User: The target is a head decoration protein from Bacillales, and the binder is a nanobody.

Target sequence: MNLNTRKDTVVSGKEILRDSVGLKTVTVTLDYTAFTAGIIPAGTSLIFDTTTKKTRPFDKTKDAASNEQVSLLFRDIRIDTNDVQAVGLVGGYVKESKCPAILPEFKAKAKMLDIR

Starting nanobody: EVQLVESGGGLVQPGGSLRLSCAASGFTFSLYLMSWVRQAPGKGLEWIGRIDRGTEADYNPSLKSLVTISRDNSKNTLYLQMNSLRAEDTATYYCARVGAYFGFDPEDAILSIDYWGQGTTVTVSS

Computed backbone of the complex, before any changes:
């Protein structure tokens, strides 16, 4: 039987974990205005924005001196015209090759993530 | 077919101001983050900034005092206002659509761009 892959509202991406041991997560509210509409891939670098009280993509030019919570998006998630609650990975063992580019500045802030 | 068409380039004196426009078609403009990038003769691409789906923009720190990005979603148009222009601002200026946003530095911001306009040339002659 050839089951056609269903086109879901949220497309599950590739696993970004090397190991499930030491996994730590937080719930984040993604600010829809900070993303092009569509699928945000797992492993996207995120940061809490104190002005909006929501989570947006990490930006080296704005965030180099910030002490706000950083995280990696845990699963692919669709965002359209409304904010979305999602899971942010804050601790654990990450397979960098499965993530969008992760800057050294993000890695320096993500002290509980082993990104290799 | 996605199209980004820049206009408003030309010759300007040092200290002058210029407003570039980018007419977008072939996609739902209001759903996309948009960006401006420039390339001086013989140099690499330099990210200028990015605007969210509304009014908030982030800028290359080295250019922040010189530029303002805005958009009019009802007219499918992106704008770049440049003030106090200098000879080093001579470049081709590109309108760009952000397909996936990774954030952070100018080189990585450029990697998020999935469509580029043809560019408009600005010459600042001292």
């Amino acid at each position: 039987m050839n089951l056609n892959t269903r086109k879901d509202t949220v497309v599950s991406g590739k696993e970004i974990l090397r190991d499930s041991v030491g996994l730590k997560t937080v719930t984040v509210t993604l600010d829809y205005t900070a993303f092009t509409a569509g699928i945000i891939p797992a492993g996207t670098s995120l940061i809490f924005d104190t002005t909006t009280k929501k989570t947006r993509p990490f930006d080296k030019t704005k965030d180099a001196a910030s002490n706000e919570q950083v995280s990696l998006l845990f699963r692919d998630i669709r965002i359209d015209t409304n904010d979305v609650q999602a899971v942010g990975l804050v601790g654990g063992y990450v397979k960098e090759s499965k993530c969008p580019a992760i800057l050294p500045e993000f890695k320096a802030k993500a002290k509980m993530l082993d990104i290799r | 077919e996605v199209q980004l068409v820049e206009s408003g380039g030309g010759l300007v004196q040092p200290g002058g101001s210029l407003r570039l426009s980018c007419a977008a078609s072939g996609f739902t403009f209001s759903l996309y983050l948009m960006s401006w990038v420039r390339q001086a003769p013989g140099k690499g691409l330099e990210w200028i900034g990015r605007i969210d789906r509304g009014t908030e923009a982030d800028y290359n720190p080295s250019l922040k005092s010189l530029v303002t990005i805005s958009r009019d979603n009802s007219k499918n148009t992106l704008y770049l206002q440049m003030n106090s222009l200098r000879a080093e601002d001579t470049a081709t200026y590109y309108c760009a659509r952000v397909g996936a946003y990774f954030g952070f530095d100018p080189e990585d911001a450029i990697l998020s761009i999935d469509y580029w306009g043809q560019g408009t040339t600005v010459t600042v002659s001292s």

How does this design sit on the target?

Advisor: The structures here are models, and every outcome reflects a computed assessment of the interface, not a measured affinity. Numbering runs sequentially along each chain, without an antibody scheme.

The nanobody's CDR1 and CDR2 gather around target residues Y32 to A37, where a helix gives way to a loop. Binder L31, Y32, L33 and D52 rest against this stretch, while R53 and CDR3's V98 form hydrogen bonds to it. Binder R50 and D58 make salt bridges with target D59 and K62, respectively, and CDR3 also touches target P57, P100 and L103.

User: What happens with R to T at position 53 and F to L at position 104 of the binder?

Advisor: The variant ranks far lower than the start. Binder R53 hydrogen-bonds to the backbone of target Y32, F35 and D80, whereas binder F104 only grazes the surface. The variant has no reliable pose. Threonine is probably too short to replace those bonds, though this trial cannot separate the mutations.

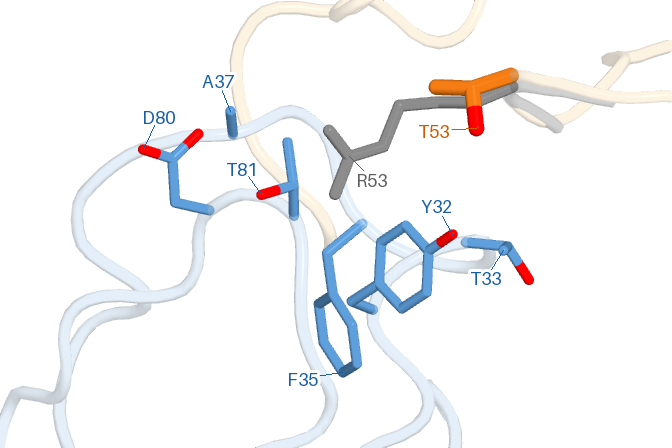
R to T at position 53, overlaid on the earlier pose near target Y32, F35 and D80, with the old side chain gray, the new one orange and target residues blue. In every panel, a dashed line is a polar contact in that particular model; the text goes by what most predictions agree on, which may be fewer bonds.

User: And R to N at position 50?

Advisor: Predicted affinity falls relative to the start. Binder R50, in CDR2, pairs with target D59, and the shorter, neutral asparagine cannot form that salt bridge. This is a plausible cause, but the variant's placement is uncertain.

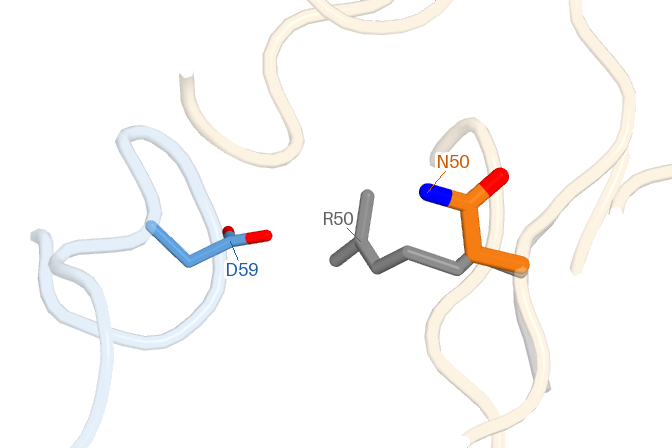
R to N at position 50, beside target D59.

User: How about R to Q at position 53 with D to W at position 58?

Advisor: This pair scores far below the start and gives no trustworthy pose. Glutamine lacks arginine's charge and has fewer hydrogen-bond donors, while tryptophan cannot keep binder D58's salt bridge to target K62. Either CDR2 mutation could contribute.

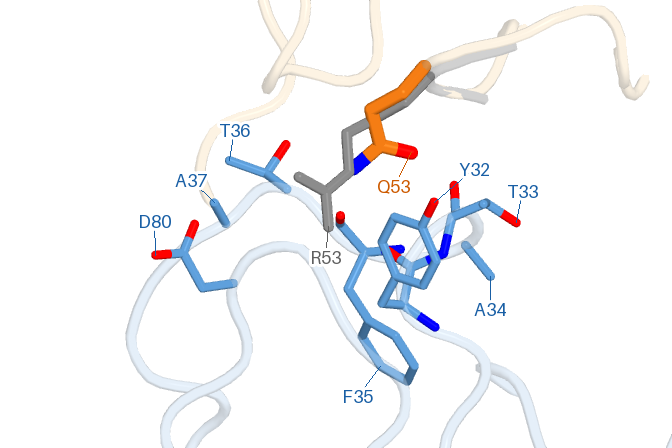
R to Q at position 53, overlaid on the earlier pose near target Y32, F35 and D80.

User: What does R to I at position 53 do alone?

Advisor: It ranks far lower than the start, so replacing this arginine is enough for a large loss. The new contacts cannot be read with confidence, but isoleucine's side chain has no way to donate hydrogen bonds to the target's backbone, which likely matters here.

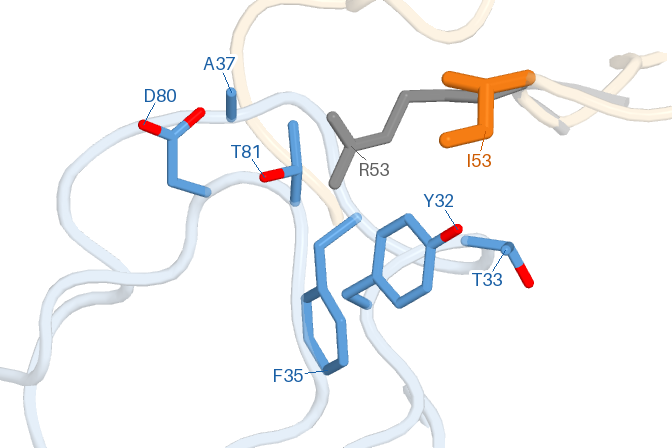
R to I at position 53, overlaid on the earlier pose near target Y32, F35 and D80.

User: What about L to H at position 33?

Advisor: That scores below the start. Binder L33, in CDR1, lies against target A34 and F35, and its backbone hydrogen-bonds to target T36. The histidine variant has no dependable pose; a polar ring may suit this nonpolar contact less well than leucine.

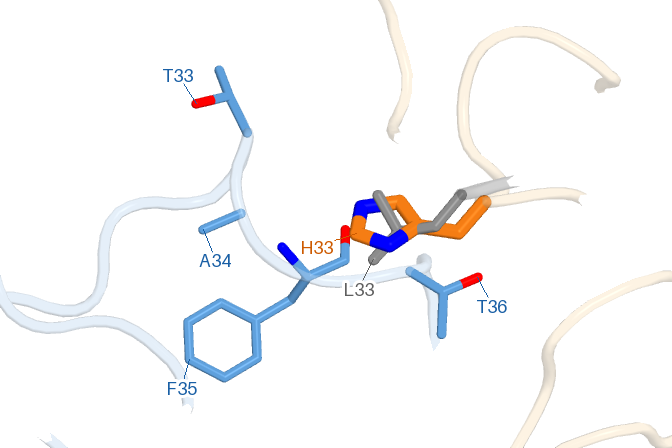
L to H at position 33, with target T33 through T36.

User: How do D to Q at position 58 and F to I at position 104 fare?

Advisor: They rank about level with the start, which remains the best design so far. Binder Q58 gives up both the salt bridge to target K62 and the like-charge approach to target D59. Binder I104 settles against target L103, where phenylalanine only brushes it, and neighboring CDR3 contacts shift. Gains and losses may cancel.

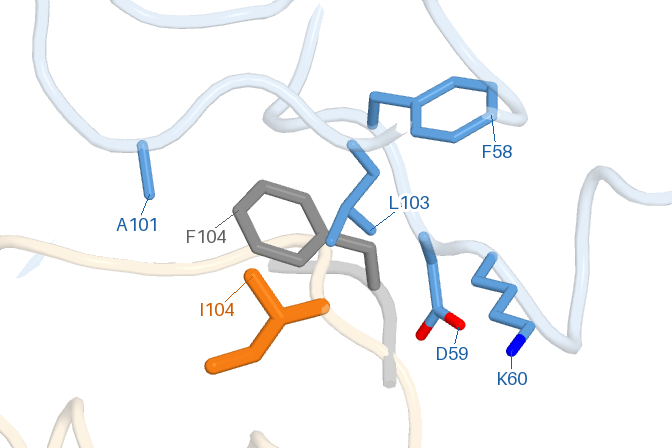
F to I at position 104, near target F58, D59, K60 and L103.

User: And L to R at position 31?

Advisor: Predicted affinity rises, making this the best design so far. Binder R31, in CDR1, keeps leucine's packing and backbone hydrogen bond with target A37 and adds a salt bridge to target D80. Binder R53 also gains a salt bridge to that aspartate. Better charge pairing around it may explain the gain, and R31 carries forward.

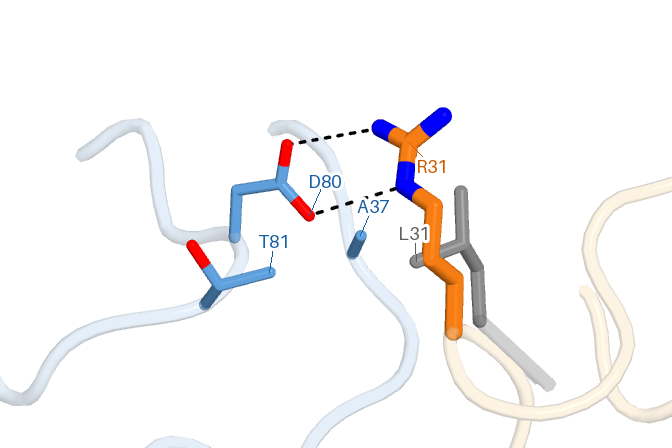
L to R at position 31, with target A37, D80 and T81.

User: What follows from R to Y at position 50 and F to V at position 102?

Advisor: The variant scores far below the R31 design and cannot be placed reliably. Before the mutations, binder R50 only skims target D59 in this model, and binder F102, in CDR3, rests on target P41. Losing the positive charge, the aromatic ring or both could be responsible.

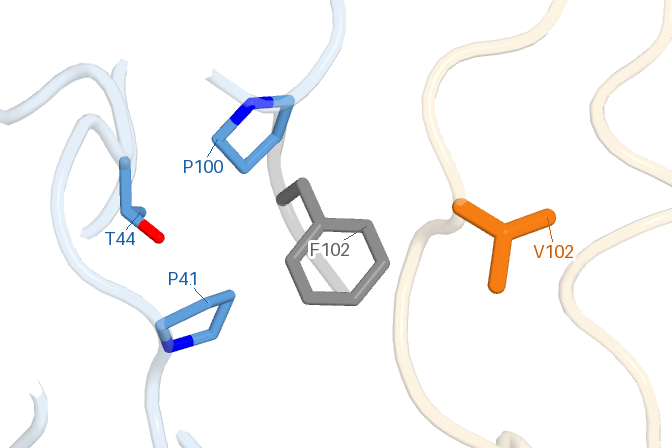
F to V at position 102, overlaid on the earlier pose near target P41, T44 and P100.

User: What about L to Y at position 33?

Advisor: Predicted affinity falls sharply against the best design so far, and the pose is again uncertain. Together with the histidine trial, this suggests that the space beside target A34 and F35 suits aliphatic leucine better than a rigid ring with polar atoms.

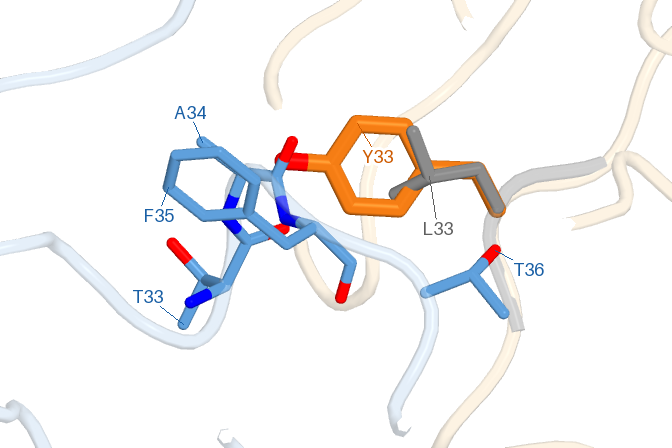
L to Y at position 33, overlaid on the earlier pose near target T33 through T36.

User: How does R to K at position 31 compare?

Advisor: Lysine ranks lower than arginine. It keeps the same contacts with target A37 and the salt bridge to target D80, so the contacts do not explain the drop. A positive charge alone apparently does not reproduce arginine's effect.

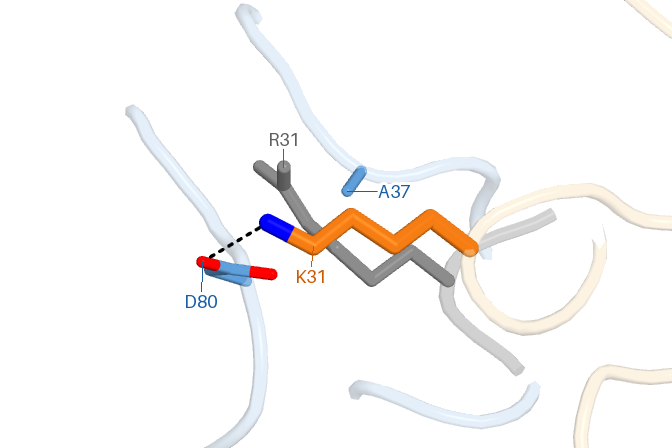
R to K at position 31, with target A37 and D80.

User: And G to A at position 54 with D to Y at position 58?

Advisor: This pair scores above the R31 design and becomes the best design so far. Binder A54 touches target T33, where glycine has no steady contact. Binder Y58 lies against target D59 and K62, replacing aspartate's mix of repulsion and attraction. Either could help, and both CDR2 mutations carry forward.

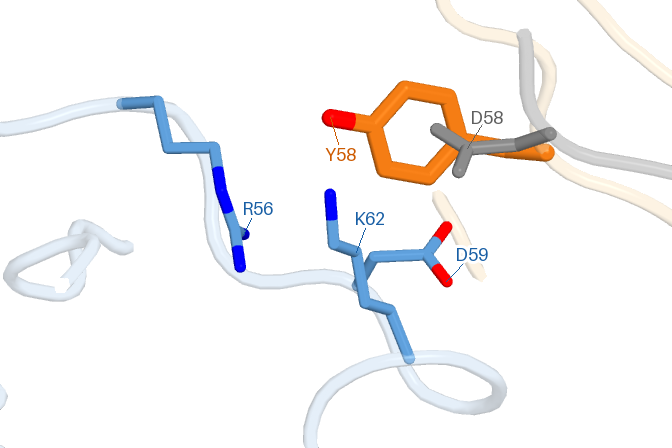
D to Y at position 58, with target R56, D59 and K62.

User: What happens with Y to H at position 32 and R to L at position 53?

Advisor: The result ranks far lower than the best design so far. Binder H32 still touches target T36, as tyrosine does. Binder L53 keeps its packing and backbone bond with target T33, but loses the hydrogen bonds to target Y32, F35 and D80, along with the salt bridge. That points toward position 53, although the histidine may contribute.

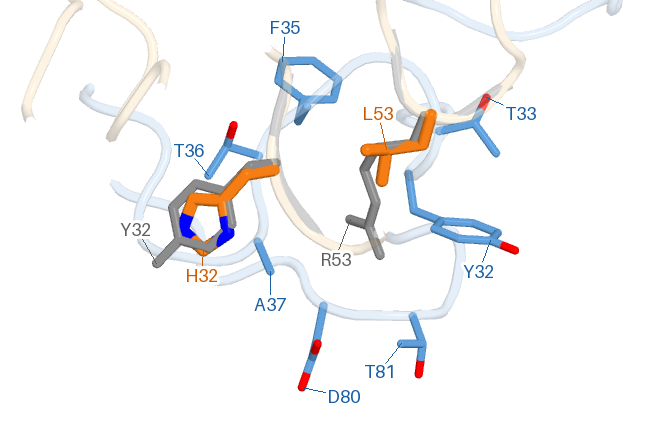
R to L at position 53 and Y to H at position 32, near target Y32, T33, F35, T36 and D80.

User: How about V to E at position 98?

Advisor: It scores below the best design so far. Both residues hydrogen-bond to target T36 through their backbone, so the contacts leave the loss unexplained. One possibility is that an unpaired charge is costly at the base of CDR3.

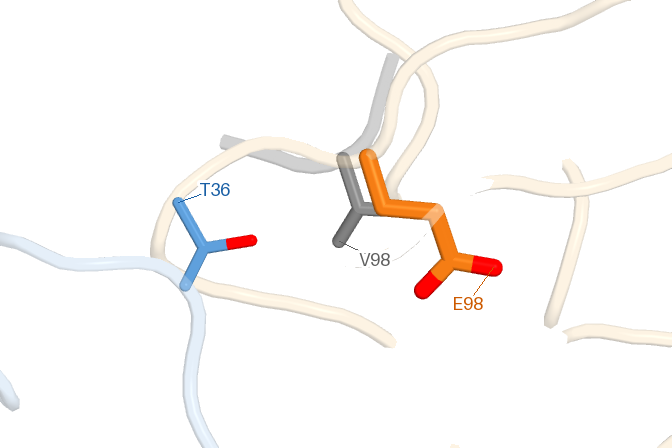
V to E at position 98, beside target T36.

User: What does G to V at position 103 do?

Advisor: Predicted affinity rises greatly, and V103 joins the best design so far. Glycine makes no lasting contact, whereas valine nestles against target A101 and L103. Neighboring binder F102 also gains packing against target I40, P41 and P57. Valine probably covers a nonpolar patch and may steady CDR3 so that the adjacent ring sits better.

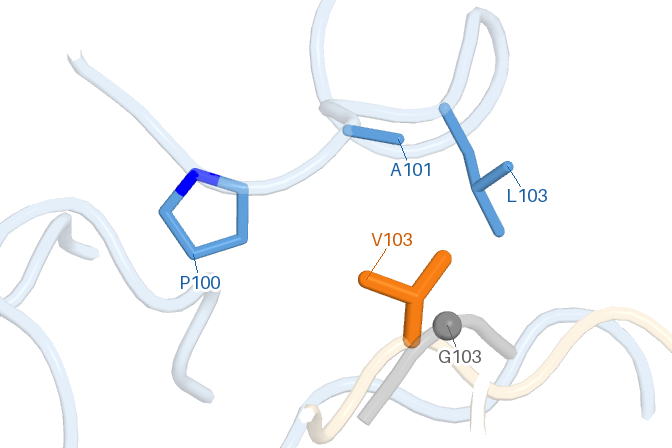
G to V at position 103, with target P100, A101 and L103.

User: And F to G at position 104?

Advisor: This ranks lower than the V103 design. The backbone hydrogen bond to target K60 survives, but the ring's contacts with target P57 and D59 disappear, and binder F102 loses touch with target F35 and T36. A new salt bridge from binder E56 to target K62 apparently does not make up for the lost packing.

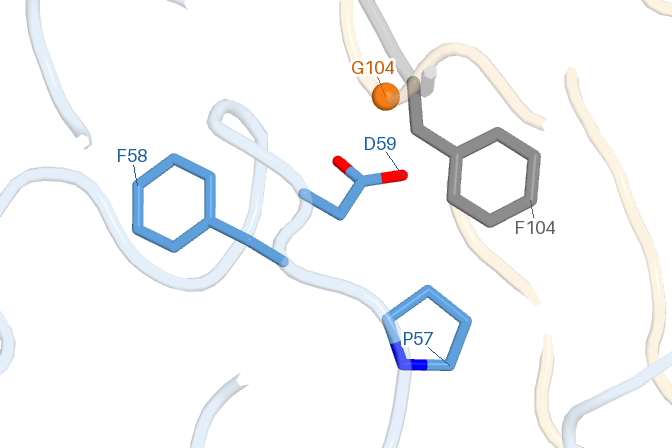
F to G at position 104, with target P57, F58 and D59.

User: What about R to L at position 31, restoring the starting residue?

Advisor: Predicted affinity is about unchanged, and R31 stays. Leucine keeps the contacts with target A37, while the salt bridges from binder positions 31 and 53 to target D80 vanish. Arginine's earlier advantage seems to depend on context, perhaps mattering less once CDR3 packs more fully.

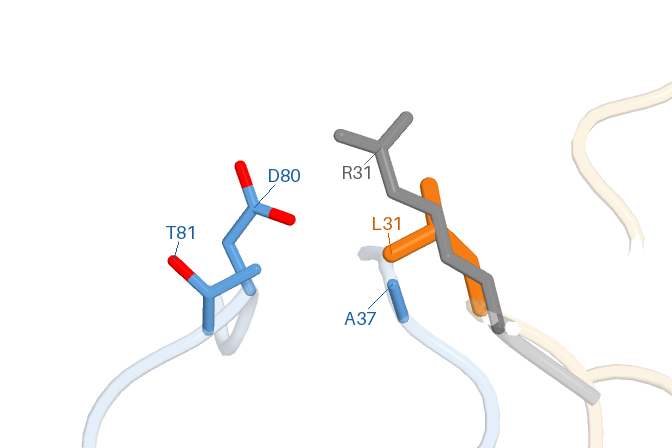
R to L at position 31, with target A37, D80 and T81.

User: And Y to D at position 58?

Advisor: It scores about the same as the best design so far, so Y58 stays. Aspartate still touches target K62 and regains its salt bridge, but again sits near negative target D59. This hints that binder A54 supplies the earlier pair's gain, though that mutation is never tried alone.

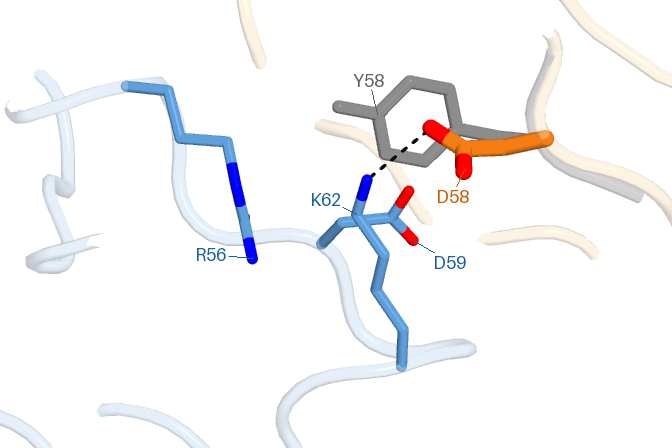
Y to D at position 58, with target R56, D59 and K62.

User: Which design is best overall?

Advisor: It combines L to R at position 31, G to A at position 54, D to Y at position 58 and G to V at position 103. It ranks far higher than the start, with a confidently predicted interface.

Final nanobody: EVQLVESGGGLVQPGGSLRLSCAASGFTFSRYLMSWVRQAPGKGLEWIGRIDRATEAYYNPSLKSLVTISRDNSKNTLYLQMNSLRAEDTATYYCARVGAYFVFDPEDAILSIDYWGQGTTVTVSS

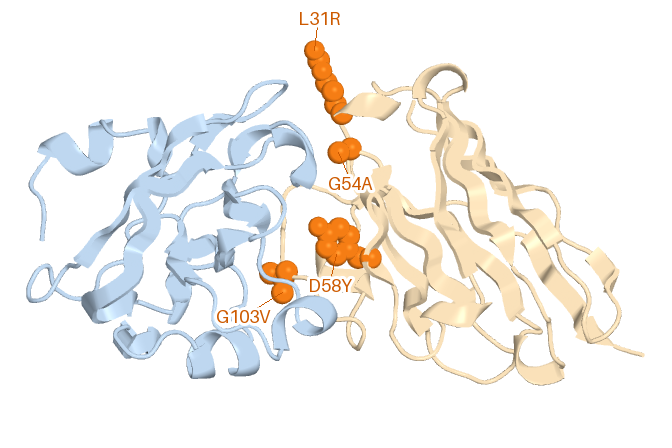
The whole final complex, with the target pale blue, the binder pale orange and side chains that differ from the start as orange spheres.

User: What does this target want from a binder?

Advisor: The predictions favor arginine at binder position 53, bonding to the backbone of target Y32, F35 and D80, and leucine at binder position 33, against target A34 and F35. In CDR3 they favor nonpolar packing, especially valine at 103 against target A101 and L103, flanked by binder F102 and a bulky hydrophobic residue at 104. They also support keeping binder R50 near target D59 and, less certainly, binder A54 against target T33.

Binder position 58 appears tolerant. At 31, arginine scores above lysine, but leucine matches arginine in the final design. The predictions argue against shorter, neutral replacements at binder positions 50 and 53, polar rings at 33, glutamate at 98 and glycine at 103 or 104.